Student: The target is the CRISPR-associated endonuclease Cas2 from Duodenibacillus massiliensis: MTQYVLAYDISDPRRLQKAHAFLSSVALPIQYSVFLLDGNERQCQECVEALKKIIDLKTDDLRIYALPVSGLRFCLGKGFLPDGLFYSGSL

The starting binder is a nanobody: QVQLQESGGGLVQAGGSLRLSCAASGSDIKFDGMGWYRQAPGKQREFVAISIASINGYAGSVKGRFTISRDNAKNTVYLQMNSLEPEDTAVYYCNVFNPDNDYWGQGTQVTVSA

Predicted structure:
């Protein structure tokens, strides 16, 4: 399984609501407009195909990046995350 | 352009099941996203289920109990609701959408008695 970070900037409130509803059902929110998708490459591609039917490709911005299997990850600040979602490396 | 008509609501005891239907007319909804939302008295409308492309998704409160489906030949969207609880009582709305359009039905009442 691979972890994907998905982030978006959608200006239209209607498309924003639909994108959020969809992503909340298949992924885990980790920050405002940022989701963690845990799956394989096929599942990520299926998610992309669904998102193409929600967003306006001319005006909206949505990006997905696979996280490396290992490496440094940091959470700074007072944000709240669900238990068991993040494993941060110690420095 | 798309008109949606829900049916299948009603009164059911806790633990029971209902199947909601949403017939679409005016245009073919084959490539559109579909969803179900609900609104209890005094509350905001909340997301229940979505189906788009090959993916179905659910709100946490209904996952495992509700199933969204579609029949493209009948231009119809379904919501199978199992293990119903009193907290599921609401008006249920069918939704069909794409990047440019957002269509809603008039709603069907679902009431779950203890």
């Amino acid at each position: 399984m691979t972890q994907y970070v998905l982030a978006y900037d959608i200006s239209d409130p209607r498309r924003l609501q639909k994108a959020h509803a969809f992503l909340s059902s298949v992924a885990l929110p980790i920050q405002y407009s940022v989701f963690l998708l845990d799956g394989n490459e096929r599942q990520c591609q299926e998610c992309v195909e669904a998102l193409k039917k929600i967003i306006d490709l001319k005006t909206d911005d949505l990006r997905i990046y696979a996280l490396p299997v290992s490496g440094l990850r940091f959470c700074l600040g007072k944000g709240f995350l669900p238990d068991g979602l993040f494993y941060s490396g110690s420095l | 352009q798309v008109q949606l008509q829900e049916s299948g609501g009603g009164l059911v005891q806790a633990g029971g099941s209902l199947r909601l239907s949403c017939a679409a007319s005016g245009s073919d909804i084959k490539f559109d996203g579909m969803g179900w939302y609900r609104q209890a008295p005094g509350k905001q409308r909340e997301f229940v289920a979505i189906s788009i492309a090959s993916i179905n998704g659910y709100a946490g409160s209904v996952k495992g109990r509700f199933t969204i489906s579609r029949d493209n030949a009948k231009n119809t969207v379904y919501l199978q609701m199992n293990s119903l609880e009193p907290e599921d009582t609401a008006v249920y709305y069918c939704n069909v959408f794409n990047p440019d359009n957002d269509y809603w039905g008039q709603g069907t009442q679902v009431t779950v008695s203890a």

How does it sit?

Tutor: Structures and binding effects here are all computed, not measured. Numbering runs sequentially along each chain, without an antibody scheme.

The nanobody lies against a mostly helical surface. In CDR2, Ile50, Ile52 and Ile55 cover target Phe22, with Ile52 also reaching Ala50, Lys53 and Ile54. In CDR3, Asn95, Phe97 and Asp102 meet target Lys18 through a hydrogen bond, packing and a salt bridge, respectively. The loop's backbone hydrogen-bonds to target Arg14, and its Pro99 rests on Lys53, Ile54 and Ile55. From the framework, Tyr37 bonds to target Gln17, and Phe47 lies on Ala21 and Ser25.

Student: What happens with I52L, N95T and F97E in the binder?

Tutor: The calculation strongly disfavors this mutant and finds no reliable pose. Ile52 sat against target Phe22, while Asn95 and Phe97 held Lys18. Disturbing both areas may be too much, but no single mutation can be blamed.

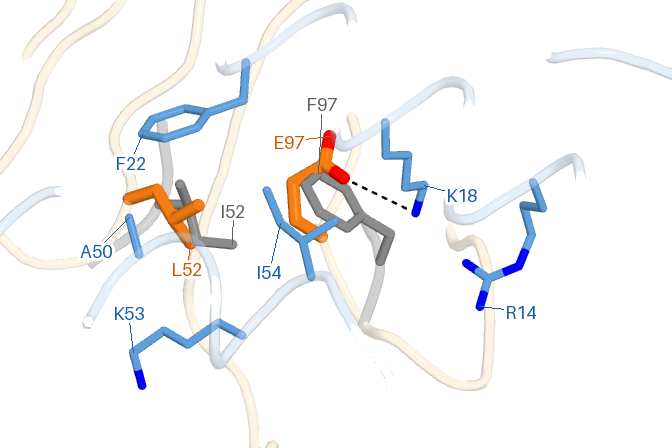
I52L and F97E near target Lys18, Phe22 and Ile54, with old side chains gray, new ones orange and target residues blue. Only one of the repeated predictions is pictured each time, with dashes for its possible hydrogen bonds; the text counts only contacts that most of the models share.

Student: And G57F alone?

Tutor: It is heavily disfavored, with no dependable placement. Gly57 only grazed target Ser25. A ring may be hard to accommodate among these particular neighbors.

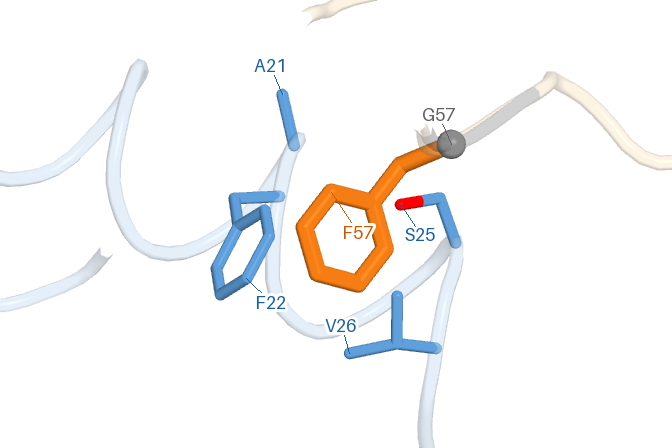
G57F laid onto the starting pose, near target Ala21, Phe22 and Ser25.

Student: What about N101D?

Tutor: The calculation is essentially indifferent, so the starting design remains the current lead. Asn101 bonded to target Arg14 through its backbone, whereas Asp101 hardly reaches it. Putting an acid near an arginine does not guarantee a salt bridge.

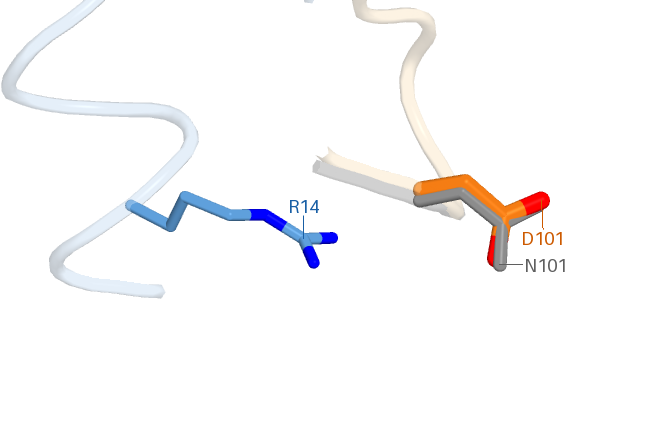
N101D beside target Arg14.

Student: How do F31D, I55M and F97E fare together?

Tutor: They are disfavored by the calculation. Asp31 keeps the backbone bond to target Lys53, Met55 adds Val26 and Cys47 to the contacts Ile55 had, and Glu97 gains a salt bridge with Lys18. However, binder Tyr37 loses its bond to Gln17, and binder Ala53 and Pro99 come off target Lys53. Those losses may outweigh the gains.

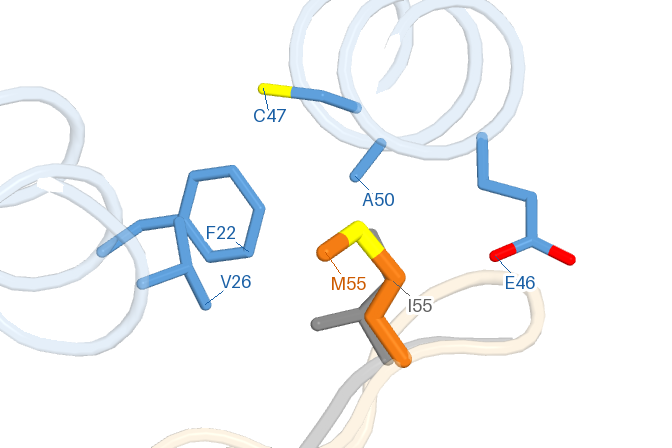
I55M among target Phe22, Val26, Glu46 and Cys47.

Student: What about F31I, P99K and N101T?

Tutor: This mutant is favored and becomes the current lead. Positions 31 and 101 give up their backbone bonds, Lys99 keeps its bond to target Arg14 but lacks proline's packing, and Tyr37 loses its bond to Gln17. Meanwhile, binder Asp32 forms a salt bridge with target Lys53, and Asp100 makes a backbone bond to Arg14. The benefit may therefore be indirect, and it cannot be assigned to one mutation.

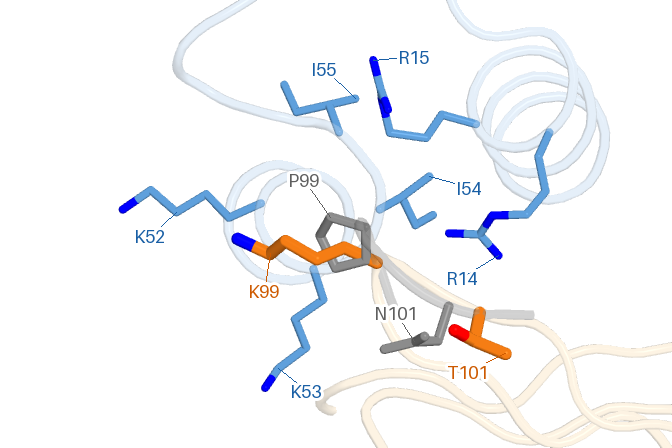
P99K and N101T near target Arg14, Lys53 and Ile54.

Student: On that lead, what do K30R, I52Y and A53D do?

Tutor: They are sharply disfavored, leaving the pose uncertain. Lys30 had no lasting contact, but binder Ile52 and Ala53 sat against target Ala50 and Lys53. A bulky ring and a charge could both be awkward on that snug surface.

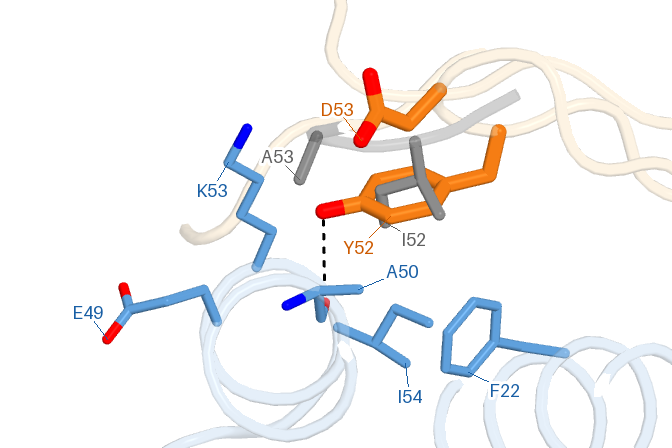
I52Y and A53D near target Phe22, Ala50 and Lys53.

Student: And D32T, D100Y and D102S?

Tutor: The calculation disfavors them by a wide margin and cannot place the binder reliably. Asp32 paired with target Lys53, Asp100 bonded to Arg14 through its backbone, and Asp102 paired with both Arg14 and Lys18. Removing acids that face such a positive surface plausibly explains the result.

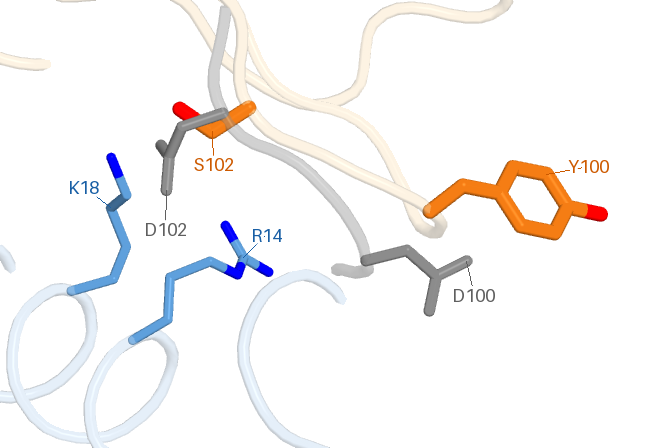
D102S and D100Y laid onto the lead's pose, near target Arg14 and Lys18.

Student: What does I52V do?

Tutor: It is favored by the calculation and joins the current lead. Valine, one carbon smaller, still touches target Phe22, Ala50, Lys53 and Ile54. Binder Ala53 loses its contact with Lys53, and Asp100 its bond to Arg14. The contacts do not explain the gain, though a smaller branched side chain may fit more comfortably.

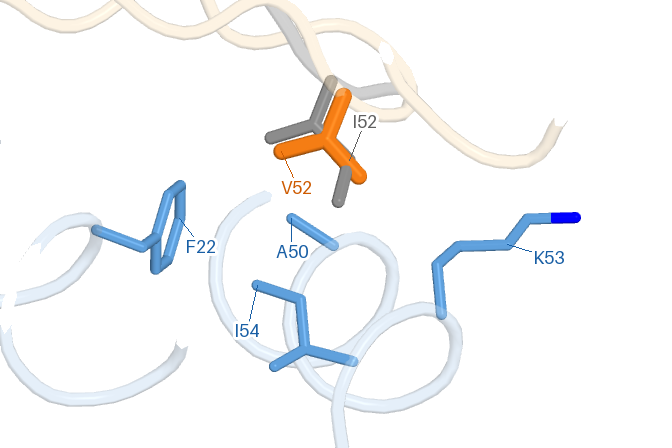
I52V among target Phe22, Ala50, Lys53 and Ile54.

Student: How about D32I, I55L and D102T?

Tutor: That combination is strongly disfavored, and no convincing pose emerges. Asp32 lay on target Lys53, binder Ile55 on Phe22, Glu46 and Cys47, and Asp102 bridged Arg14 and Lys18. The lost charges are a likely cause, although leucine's effect cannot be separated.

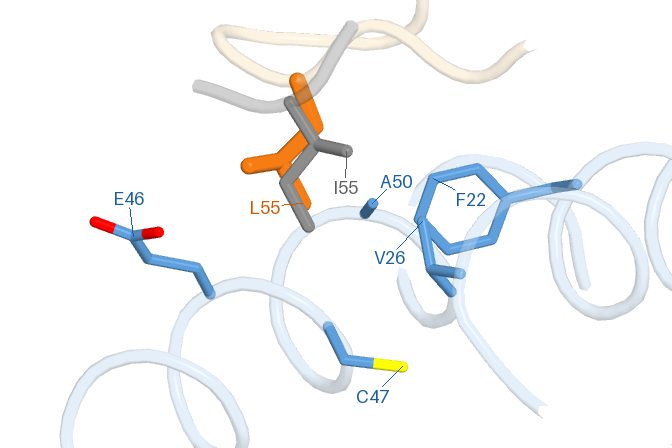
I55L near target Phe22, Glu46 and Cys47.

Student: What about A53V, F97Y and D100N?

Tutor: They are heavily disfavored. Yet Val53 extends from target Ala50 to Glu49 and Lys53, Tyr97 keeps phenylalanine's contacts with Lys18 and Ile54, and Asn100 stays at the fringe of Arg14. Binder Tyr37 even regains its bond to Gln17. These contacts leave the drop unexplained.

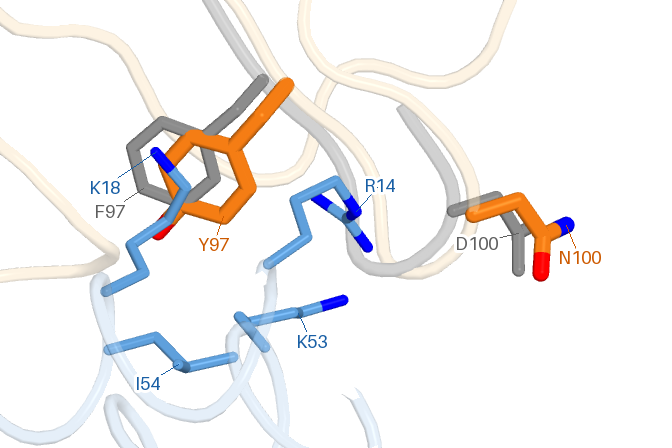
F97Y and D100N near target Arg14, Lys18 and Ile54.

Student: And V52I, S54T and D100G?

Tutor: The calculation disfavors these strongly. Ile52 touches the same residues as valine, Thr54 only brushes target Glu46 as serine did, and Gly100 gains a backbone bond to Arg14. But binder Asn98 and Lys99 lose theirs, and Ile50 leaves target Phe22. Flexible glycine may unsettle CDR3, and the mutant also undoes the favored valine.

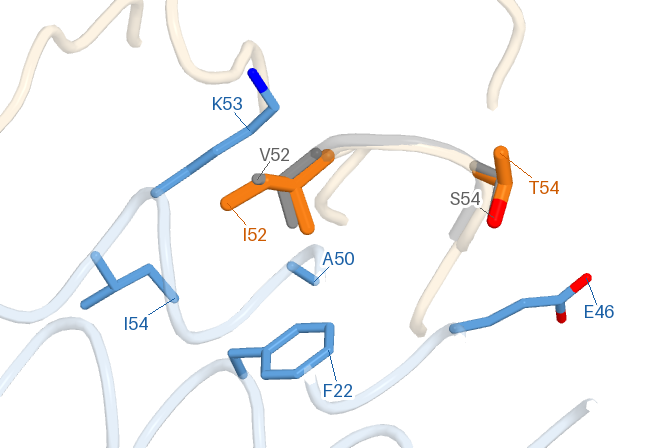
V52I and S54T near target Phe22, Glu46 and Ala50.

Student: What does G57F do on the current lead?

Tutor: It is disfavored by a large margin. Where glycine skimmed target Ser25, the ring now covers Ala21, Phe22 and Ser25. However, binder Phe47 loses Ser25, and Ile50 and Val52 lose Phe22, so the ring seems to displace existing packing. Elsewhere, Tyr37 gains a bond to target Lys18, while Lys99 and Asp100 approach target Asp56, the latter bringing like charges together.

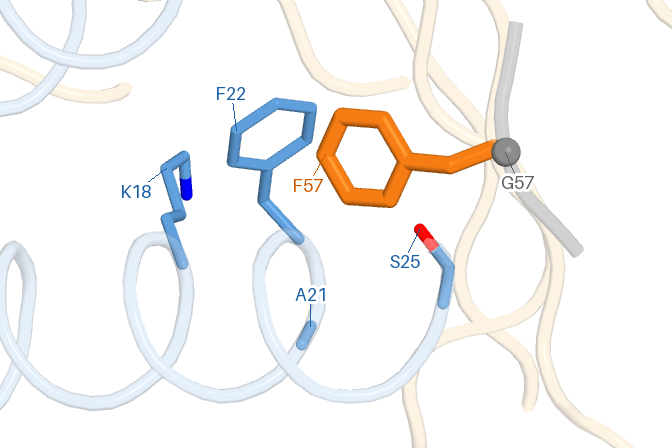
G57F against target Ala21, Phe22 and Ser25.

Student: And I55F by itself?

Tutor: This mutation is also strongly disfavored. The ring keeps target Phe22 and reaches Val26, but gives up Glu46 and Cys47, which isoleucine touched. In this setting it appears to cover only one side of the patch.

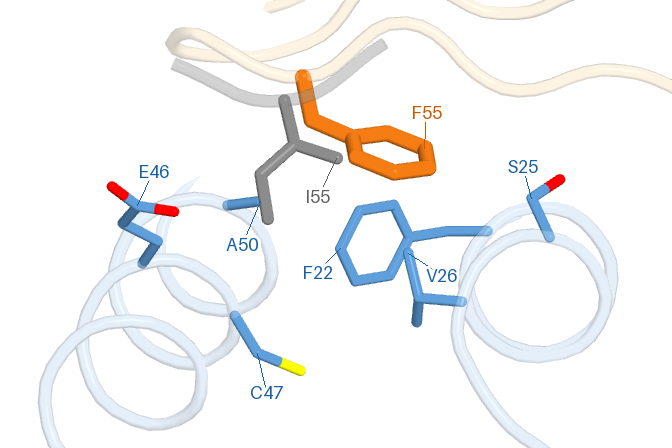
I55F near target Phe22, Val26, Glu46 and Cys47.

Student: What about I55F, G57F and K99P together?

Tutor: The calculation favors this mutant, making it the current lead. Phe55 now spans target Phe22, Val26, Glu46, Cys47 and Ala50, and Phe57 covers Ala21, Phe22 and Ser25. Pro99 trades lysine's backbone bond to Arg14 for packing on target Lys53, Ile54 and Ile55. Binder Tyr37 bonds to Gln17 and Lys18, although Phe47 again loses Ser25, and Ile50 and Val52 lose Phe22.

Each ring was disfavored alone, so context matters. The rings may support each other, or proline may set a pose that suits them, but K99P is not isolated.

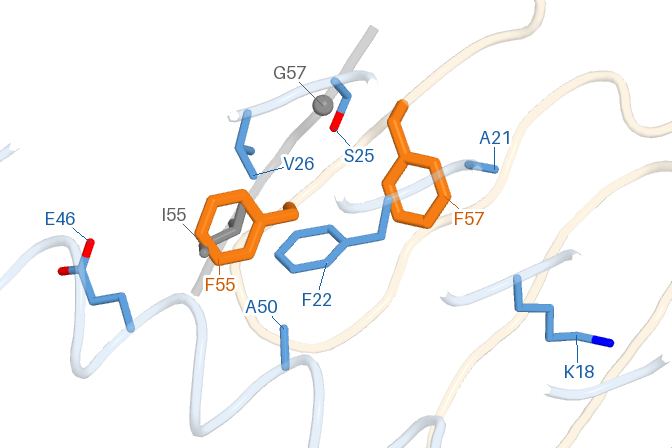
I55F and G57F around target Ala21, Phe22, Val26 and Glu46.

Student: What does D102S do to this lead?

Tutor: It is sharply disfavored by the calculation, with no trustworthy pose. Asp102 formed salt bridges with target Arg14 and Lys18, which neutral serine cannot do. This single mutation suggests that the charge is an anchor, consistent with the earlier mutants that replaced it.

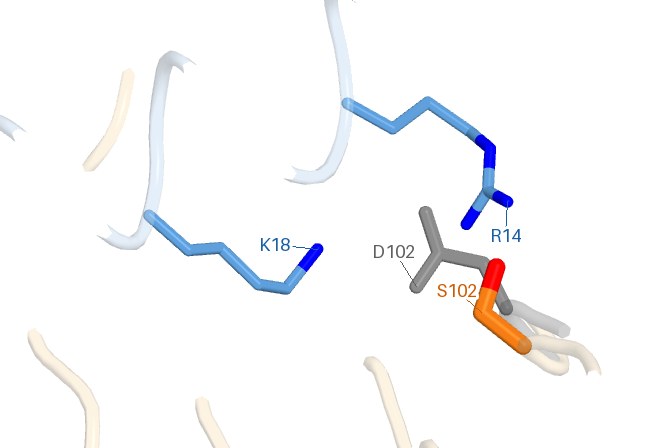
D102S laid onto the lead's pose, beside target Arg14 and Lys18.

Student: And F57G, P99S and D102P?

Tutor: They are strongly disfavored, and the placement is again unreliable. The mutant removes the ring over target Phe22, the proline against Lys53 and Ile54, and the acid at Arg14 and Lys18. Losing the acid might be enough by itself.

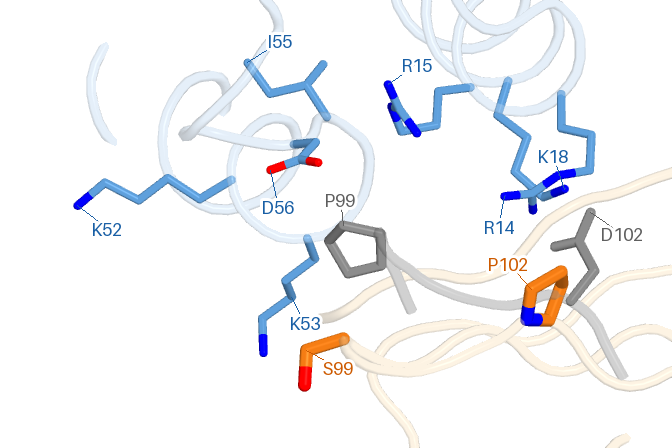
P99S and D102P laid onto the lead's pose, near target Arg14, Lys18 and Lys53.

Student: How does F57W fare?

Tutor: The calculation heavily disfavors it and settles on no clear pose. Phe57 lay across target Ala21, Phe22 and Ser25, and tryptophan's larger double ring probably does not fit there.

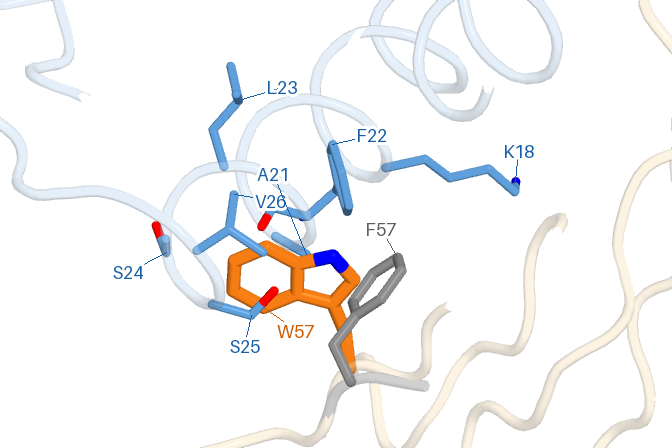
F57W laid onto the lead's pose, near target Ala21, Phe22 and Ser25.

Student: Which design is best overall?

Tutor: The current lead, which differs from the start by F31I, I52V, I55F, G57F and N101T. It is strongly favored over the starting design, and its interface is predicted with confidence.

Its sequence is: QVQLQESGGGLVQAGGSLRLSCAASGSDIKIDGMGWYRQAPGKQREFVAISVASFNFYAGSVKGRFTISRDNAKNTVYLQMNSLEPEDTAVYYCNVFNPDTDYWGQGTQVTVSA

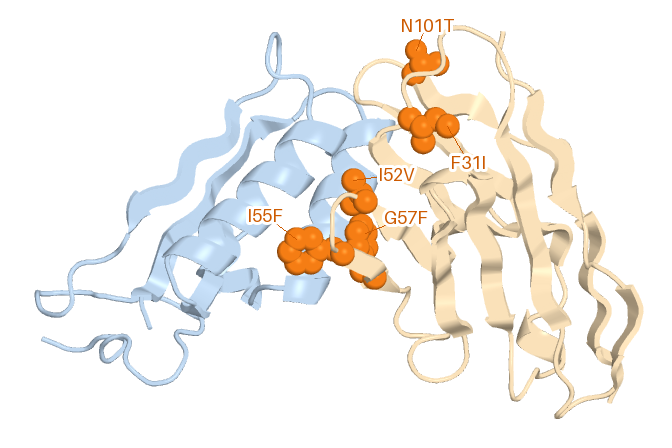
The whole final complex, with the target pale blue, the binder pale orange and side chains that differ from the start as orange spheres.

Student: So what does this target want from a binder?

Tutor: The predictions favor acids facing its basic residues, above all binder Asp102 at target Arg14 and Lys18, with Asp32 at Lys53. Binder Tyr37, Asn95 and Phe97 complete the setting around Lys18 with hydrogen bonds and aromatic packing.

Around target Phe22, they favor phenylalanines at binder positions 55 and 57, introduced together with Pro99, which rests on target Lys53, Ile54 and Ile55. Binder position 52 does best with a compact valine against target Lys53 and Ile54.

They argue against removing the charge at 102, installing either phenylalanine alone, or enlarging 57 to tryptophan. Bulkier residues at 52 and 53 also deserve caution, though much of that evidence comes from combined mutations.